Editing a minibinder against a bacterial response regulatory domain

The target is a response regulatory domain-containing protein from Pseudomonadota, or possibly one domain of it.

Target sequence: MSSLKAELSFNFANASVVMIDASPIFIEVLTGILSGCGFRKMFRCMDLRAGTDIVKTHSVDLVFLDPYCFGDSAYNFVSWMRTERRGQNSAAPVIILTAYTYVRLITAARQCGADYVVAKPFSTQGLLERILYVAESEGRRGELIAPPEVVSSTGSGVEMF

Starting binder sequence: MKEISIKKEDGEEIKSFHFEKDDDNDRYDLKVVFEDGGTLHLDNLSKEVFDELKDELIELLAQ

The two are predicted to dock like this:
């Protein structure tokens, strides 16, 4: 029995998401998708300065970033976030959303510490599947949601009984 | 025409890559493994983009 039952039950209502994209139209599209997934705390940033201000002042659980209009500054933003001393957001997952995927982007994303790249265009369902994958991976670090599949009904793993 | 080039002088060298096709939507998912053991996941690639990346990655790894 290796399959998780469909999957994990996730509650995104308390998760804070930052969206950084120069396109207001895309931010509206992404907002609609994320709202449909149950996210309720969304910061809509049309430039890196706005994103920086949010990361400095709020706990963030997930970052979407399209680097296209920002050039290398987008990657520097991620590097900065990874080295933020207070550790508040330094491990937050970063998903790059981009219509332009090249090997140079792969290297830049790795160097700056981004965790995932998702190619545009994507469907609502496709993006949801990627978000769930990210949440499952990060749930092992203990935030968005943990799978409830922890078993130890005999007390052997939990000796307090 | 788009030209794709990569510079690896900054020490983040690609060691290998692995891919899977997502048959449900004709898309590809790619995992790139770096020499330091790190990884990067790229999802939802169209066939055209994936083929370009694959060809460039193969060329890079063959030196």
């Amino acid at each position: 029995m290796s399959s998780l039952k469909a999957e994990l039950s996730f509650n995104f209502a308390n998760a804070s998401v930052v969206m950084i994209d120069a396109s207001p139209i895309f931010i509206e599209v992404l907002t609609g998708i994320l709202s449909g997934c149950g996210f309720r705390k969304m910061f809509r940033c049309m430039d890196l300065r706005a994103g920086t201000d949010i990361v400095k002042t709020h706990s963030v659980d997930l970052v979407f970033l399209d680097p296209y209009c920002f050039g290398d500054s987008a990657y520097n933003f991620v590097s900065w976030m990874r080295t933020e001393r207070r550790g508040q957001n330094s491990a937050a997952p970063v998903i790059i959303l981009t219509a332009y995927t090249y090997v140079r982007l792969i290297t830049a994303a790795r160097q700056c510490g981004a965790d995932y790249v998702v190619a545009k265009p994507f469907s609502t369902q496709g993006l949801l599947e990627r978000i769930l994958y990210v949440a499952e991976s990060e749930g092992r670090r203990g935030e968005l949601i943990a799978p409830p599949e922890v078993v130890s009904s005999t007390g052997s793993g939990v000796e307090m009984f | 025409m788009k030209e794709i080039s990569i510079k690896k002088e900054d020490g983040e060298e690609i060691k290998s890559f692995h891919f899977e096709k997502d048959d449900d939507n004709d898309r590809y998912d790619l995992k790139v493994v770096f020499e330091d053991g790190g990884t990067l996941h790229l999802d939802n690639l169209s066939k055209e983009v994936f083929d370009e990346l694959k060809d460039e990655l193969i060329e890079l790894l063959a030196q």

Every structure and binding verdict here comes from computation, not experiment.

1. Binder Phe34 rests against target Arg110, while Ile6 has no lasting contact. Does Ile6Val/Phe34Ile make the binder stick better than the starting design, our first reference? No, predicted binding is worse. The variant has no reliable placement on the target. Isoleucine may cover the arginine less well than a flat ring, though the edits cannot be separated.

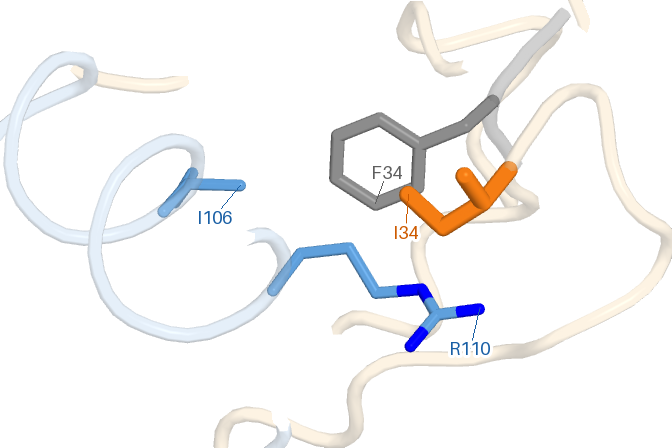
Phe34Ile near target Ile106 and Arg110, with the old side chain gray, the new one orange and target residues blue. Dashes in these pictures mark polar contacts in a single prediction; a bond that most other predictions lack is treated as absent in the text.

2. Binder Asp29 forms a salt bridge with target Arg130 and Leu57 touches Val103; Lys2 and Phe19 make no regular contact. How would Lys2Ile/Phe19Leu/Asp29Asn/Leu57Phe fare? Likely worse than the reference. No dependable complex emerges. Neutral asparagine cannot keep the salt bridge, which is one possible cause.

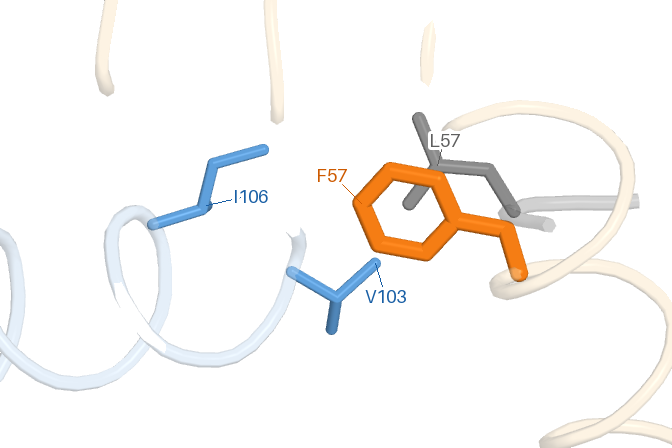
Leu57Phe beside target Val103 and Ile106.

3. Binder Leu40 lies against target Ile106, Ala109 and Val117, Leu45 against Thr101, and Glu56 against Val103; Ile4 has no steady partner. Is Ile4Thr/Leu40Arg/Leu45Glu/Glu56Phe a stronger binder? No, it is predicted to be weaker. Its position on the target is uncertain. Replacing two interface leucines with charged residues plausibly hurts, especially in the hydrophobic surroundings of position 40.

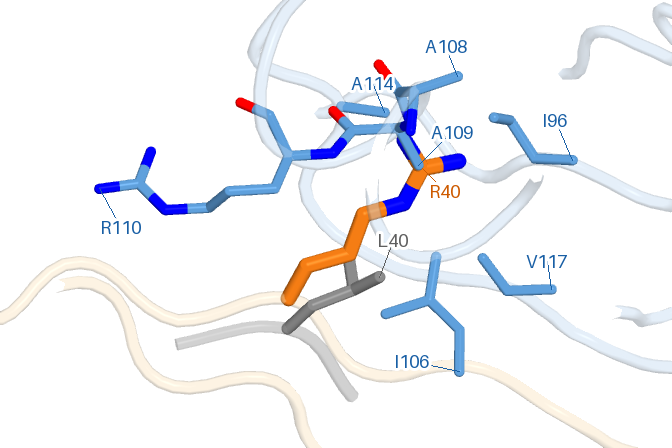
Leu40Arg overlaid on the reference pose, near target Ile106, Ala109 and Val117.

4. Does Asp10Asn/Phe34Glu, which changes a noncontacting loop residue and the ring on target Arg110, strengthen or weaken the complex? It weakens it in the model. No convincing arrangement is found. Glutamate could in principle pair with arginine, but charge may be a poor substitute for aromatic packing here.

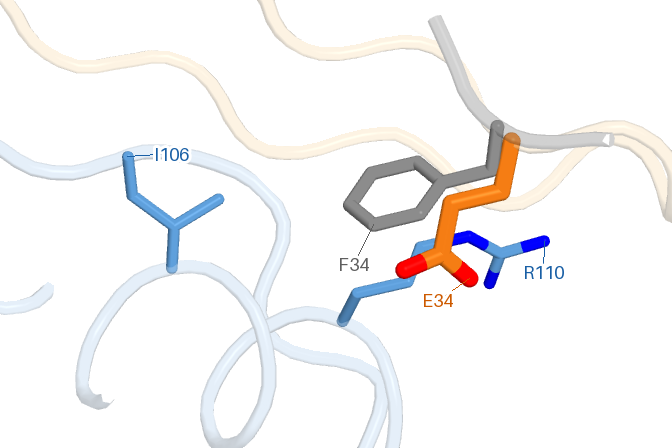
Phe34Glu overlaid on the reference pose, near target Ile106 and Arg110.

5. Binder Gly38 only grazes target Arg110. What happens when the binder carries Gly38Lys? Binding probably improves, and this variant becomes the reference. The binder shifts, its Glu12 leaves target Gln111, and the lysine sits near the equally positive Arg110. These contacts do not explain the gain.

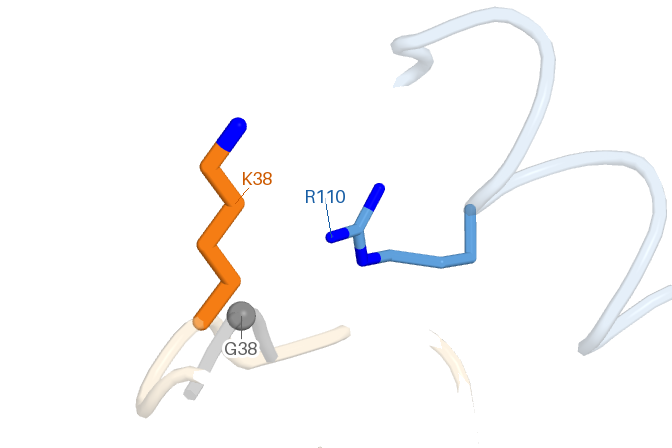
Gly38Lys beside target Arg110.

6. Binder Val32 meets target Ile106, close to where Phe34 meets Arg110. Does Val32Trp/Phe34Tyr cost us anything? Yes, much of the predicted binding is lost. The model cannot place the binder with confidence. Tyrosine adds just a hydroxyl, whereas tryptophan is far bulkier than valine, so crowding at position 32 is the likelier cause.

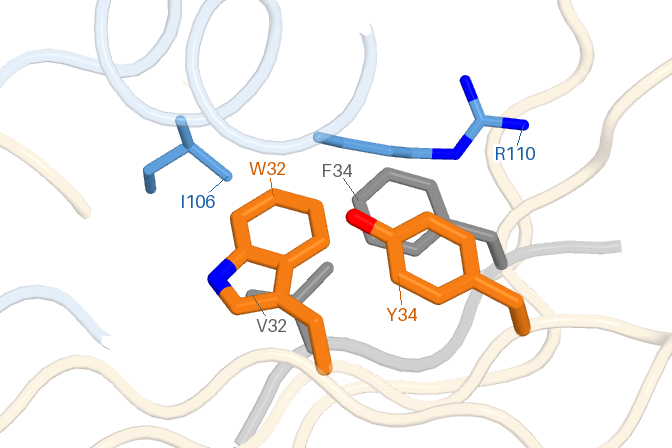
Val32Trp/Phe34Tyr near target Ile106 and Arg110.

7. Binder Leu45 touches target Thr101, Leu53 spans Thr101, Tyr102 and Val103, and Glu56 reaches Val103; Lys2 is uninvolved. Does Lys2Arg/Leu45Met/Leu53Asn/Glu56Asp help the binder hold on? No, computed binding worsens. The docking becomes unreliable. Small polar side chains at 53 and 56 may leave the hydrophobic Val103 poorly covered.

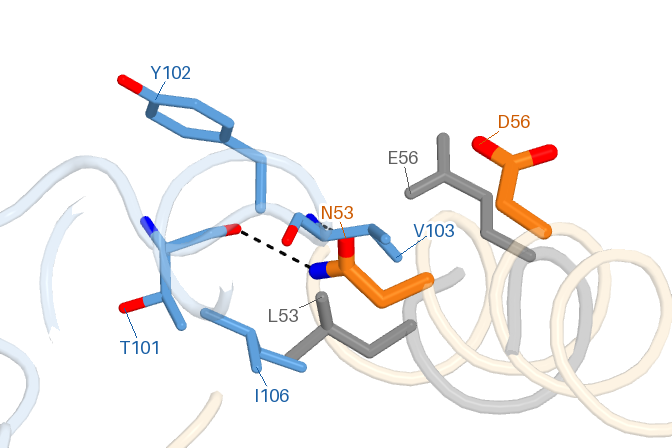
Leu53Asn/Glu56Asp near target Thr101, Tyr102, Val103 and Ile106.

8. Were the binder to carry Phe34Thr/Glu56Val, altering its contacts with target Arg110 and Val103 respectively, how would it fare? Likely far worse than the reference. No trustworthy pose results. Both replacements are short and branch near the backbone, so they may not reach their partners.

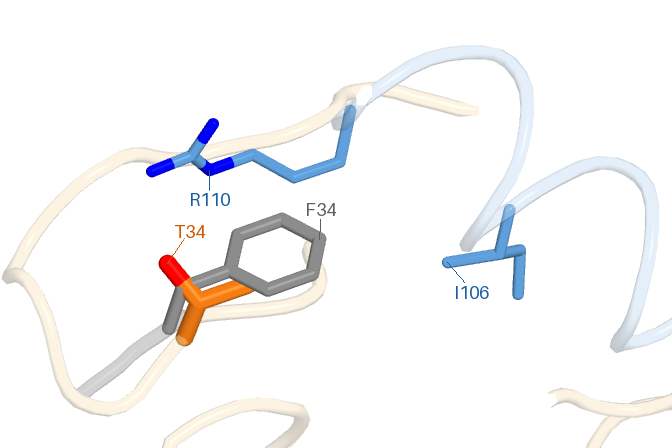
Phe34Thr overlaid on the reference pose, near target Ile106 and Arg110.

9. Binder Glu13 and Asp24 lack steady contacts, Phe34 lies on target Arg110, and Leu42 touches Ile106 and Val117. Is Glu13Asp/Asp24Tyr/Phe34Tyr/Leu42Ile a stronger binder? Yes, it is predicted to be stronger, and all four edits enter the reference. Asp13 forms a salt bridge with Arg110, Tyr34 and Ile42 keep their predecessors' contacts, and Tyr24 has no regular partner. Binder His41 gains a backbone hydrogen bond to target Asp115, although Leu40 loses target Val117 and Leu57 loses Val103. The added charge pairing and backbone bonding may explain the gain, but no edit is isolated.

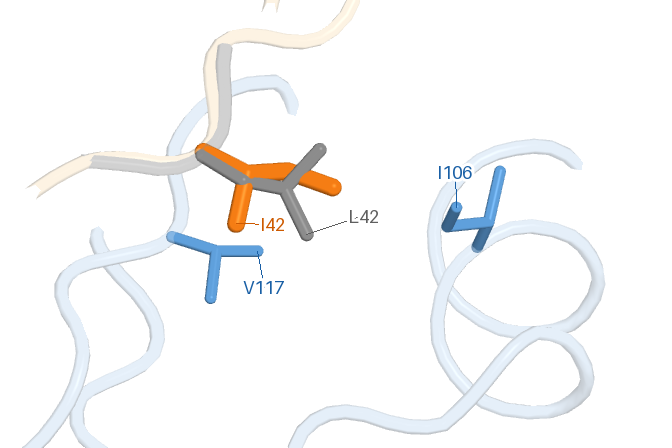
Leu42Ile beside target Ile106 and Val117.

10. Binder Tyr34 packs against target Arg110 and Asp36 pairs with its charge; Leu45 touches Thr101, and Leu57 now touches Ile106. Does Tyr34Phe/Asp36Phe/Leu45Phe/Leu57Ala strengthen or weaken the complex? It greatly weakens the modelled complex. No placement is credible. Phenylalanine at 34 served in earlier references, so suspicion falls more on removing the acid at 36, enlarging 45 or trimming 57.

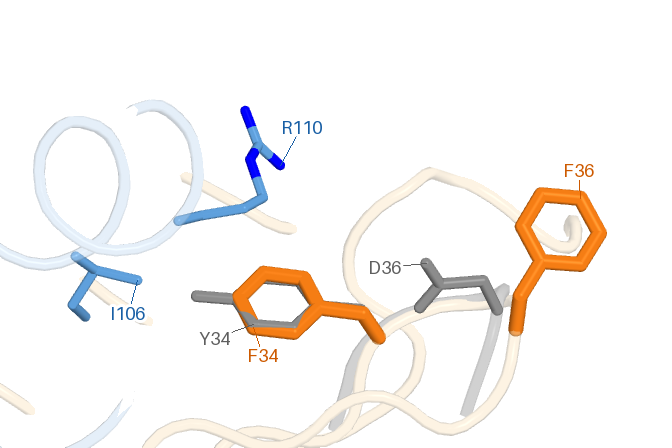
Tyr34Phe/Asp36Phe near target Ile106 and Arg110.

11. Binder Ile42 nestles against target Ile106 and Val117, and Glu56 meets Val103. What happens with Ile42Arg/Glu56Phe? Binding probably deteriorates sharply. The binder finds no well-defined position. Burying arginine's charge among hydrophobic side chains is a likely penalty, which could mask whatever Phe56 contributes.

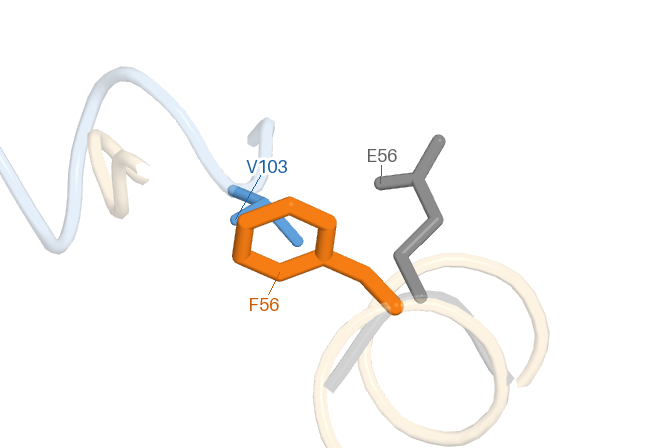
Glu56Phe overlaid on the reference pose, near target Val103.

12. Binder Asp43 makes backbone hydrogen bonds with target Val117 and Ala119, touches Val118 and forms a salt bridge with Arg130; Leu45 rests on Thr101. Is there a price for Asp43His/Leu45Phe? Yes, predicted binding falls steeply. His43 keeps the backbone bonds and packs against Val118, Arg130 and Tyr133, but the salt bridge is gone. Phe45 leaves Thr101 and merely brushes Ala119, while the binder shifts and its Leu57 regains target Val103. The added packing apparently cannot replace the lost charge pair and Thr101 contact.

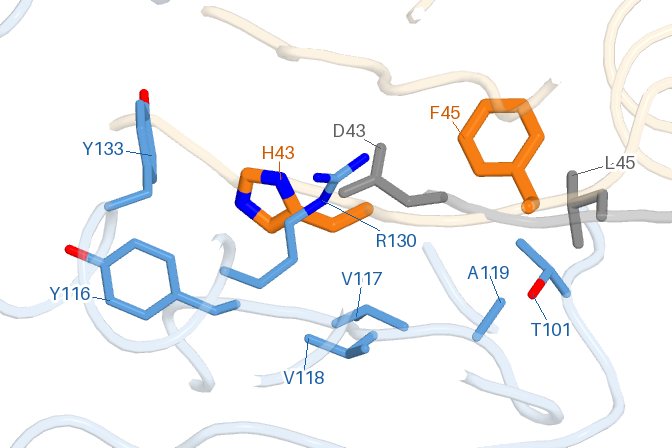
Asp43His/Leu45Phe near target Thr101, Val117, Val118, Ala119, Arg130 and Tyr133.

13. Binder Thr39 skims target Asp115, and Glu56 lies against Val103. Does Thr39Asn/Glu56Phe make the binder stick better? Yes, modelled binding improves, and both edits are kept. Asn39 remains marginal, while Phe56 covers both Val103 and Ile106. A ring suits this hydrophobic patch and plausibly drives the gain, which suggests that companion edits pulled down variants 3 and 11.

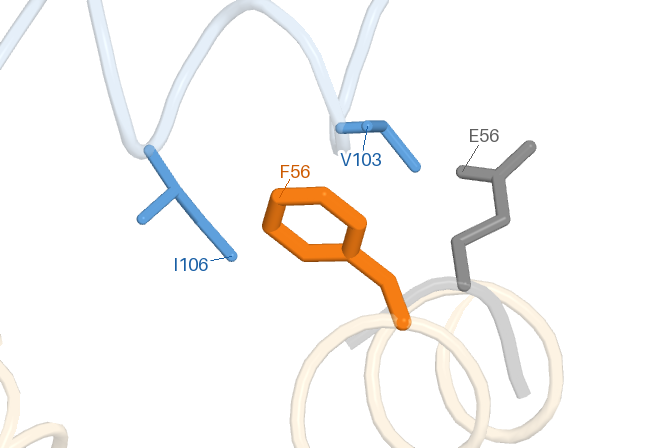
Glu56Phe beside target Val103 and Ile106.

14. Binder Val49 now packs against target Tyr102. How would Val49Arg compare? Likely better than the reference, which it replaces. Arg49 retains the Tyr102 contact and adds a hydrogen bond to the backbone of target Thr101. Arginine seems to suit this loop because its long stem can pack while its tip donates hydrogen bonds.

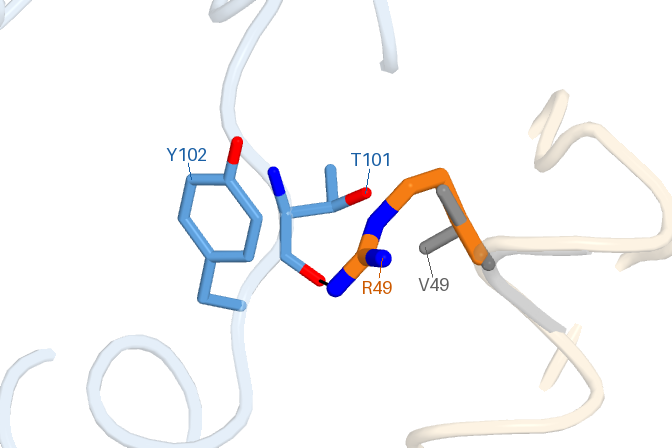
Val49Arg beside target Thr101 and Tyr102.

15. Binder Leu30 has no persistent target contact. Is Leu30Ile a stronger binder? No, the prediction is weaker. Ile30 is equally uninvolved, and binder Ile42 even picks up packing against target Ile106. The contacts do not account for the loss; the altered branching might disturb the binder's own packing.

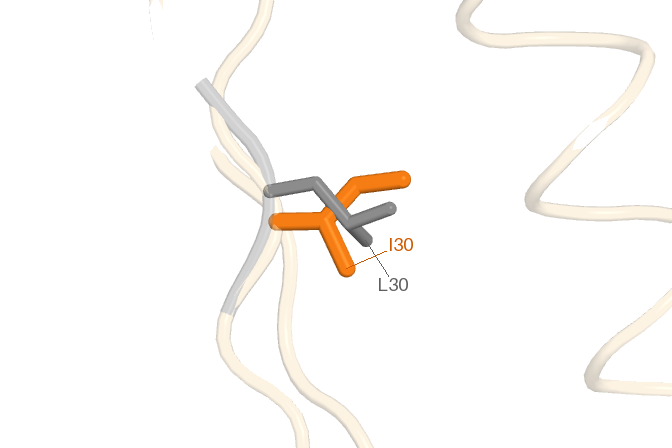
Leu30Ile, with no target residue close enough to draw.

16. Binder Asn44 hydrogen-bonds to the backbone of target Ala119 and Pro121, Leu53 touches Val103, Asn39 grazes Asp115, and Lys8 has no steady partner. Does Lys8Met/Asn39Glu/Asn44Glu/Leu53Tyr strengthen or weaken the complex? It is predicted to weaken it greatly. Glu44 trades those backbone bonds for a bond to target Ser123 and packing on Val118 and Phe122. Tyr53 bonds to the Thr101 and Tyr102 backbone and covers Val103 and Ile106, while binder Phe56 and Leu57 lose Ile106. Glu39 stays peripheral and Met8 uninvolved. Binder Arg27 and His41 gain polar links to target Glu129 and Arg130 respectively, but the new contacts seem not to repay the lost ones.

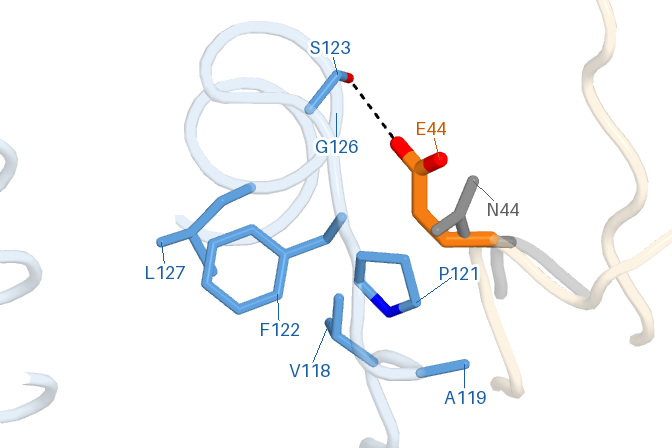
Asn44Glu near target Val118, Ala119, Pro121, Phe122 and Ser123.

17. Binder Asp55 makes no regular contact with the target. What happens with Asp55Glu? Binding probably stays level, and the reference is unchanged. Glu55 also lacks a partner, so a longer side chain with the same charge presumably matters little.

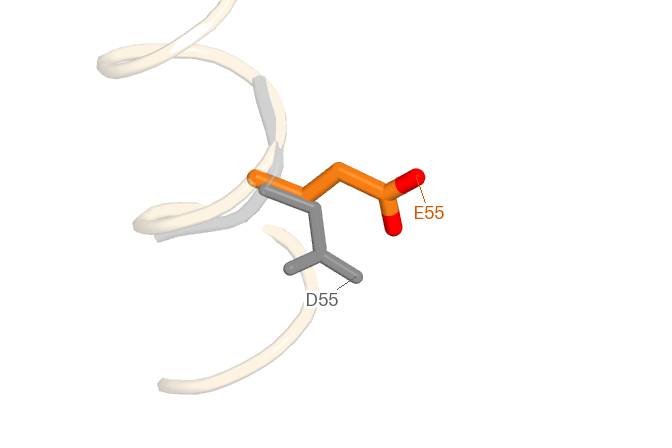
Asp55Glu, with no target residue close enough to draw.

18. Binder Lys38 lightly touches target Arg110, and Glu52 brushes Tyr102 and Val103. Does Lys38Glu/Glu52Trp cost us anything? Yes, expected binding drops a long way. The complex has no clear geometry. Tryptophan may crowd the target loop, or reversing the charge at 38 may undo the earlier gain; the two cannot be told apart.

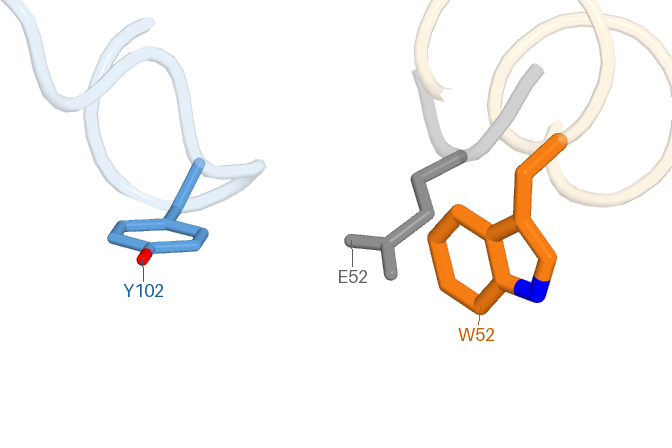
Glu52Trp overlaid on the reference pose, near target Tyr102.

The best design is variant 14, which carries Glu13Asp/Asp24Tyr/Phe34Tyr/Gly38Lys/Thr39Asn/Leu42Ile/Val49Arg/Glu56Phe. It is predicted to bind far better than the start, with a confidently modelled interface.

Final binder sequence: MKEISIKKEDGEDIKSFHFEKDDYNDRYDLKVVYEDGKNLHIDNLSKERFDELKDFLIELLAQ

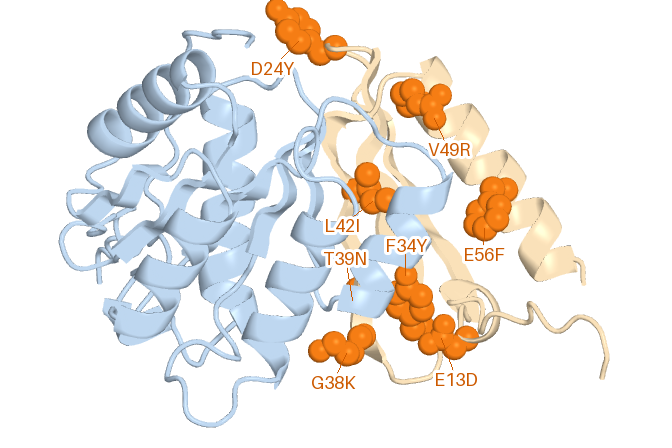
The final complex, with the target pale blue, the binder pale orange and side chains that differ from the start as orange spheres.

The predictions favor a binder strand that pairs with the target's backbone at Asp115, Val117 and Ala119, here through His41 and Asp43. Binder position 43 appears to suit an acid for target Arg130, and 44 an amide for the backbone of Ala119 and Pro121. Around target Arg110, they favor an aromatic ring at 34 and acids at 13 and 36, with lysine preferred over glycine at 38 for reasons that remain unclear.

They also favor hydrophobic cover: aliphatic binder residues at 40 and 42 for target Ile106, Ala109 and Val117, and Leu53, Phe56 and Leu57 for Val103 and Ile106. At the target's Thr101 and Tyr102 loop, they favor binder Leu45 and a long hydrogen-bond donor such as Arg49.

The changes to avoid, mostly inferred from combined edits, are charges at binder positions 40 and 42, losing the ring at 34 or the acids at 36 and 43, and large aromatics at 32, 45 and 52. Even a mild swap away from the interface, as at 30, can lower predicted binding.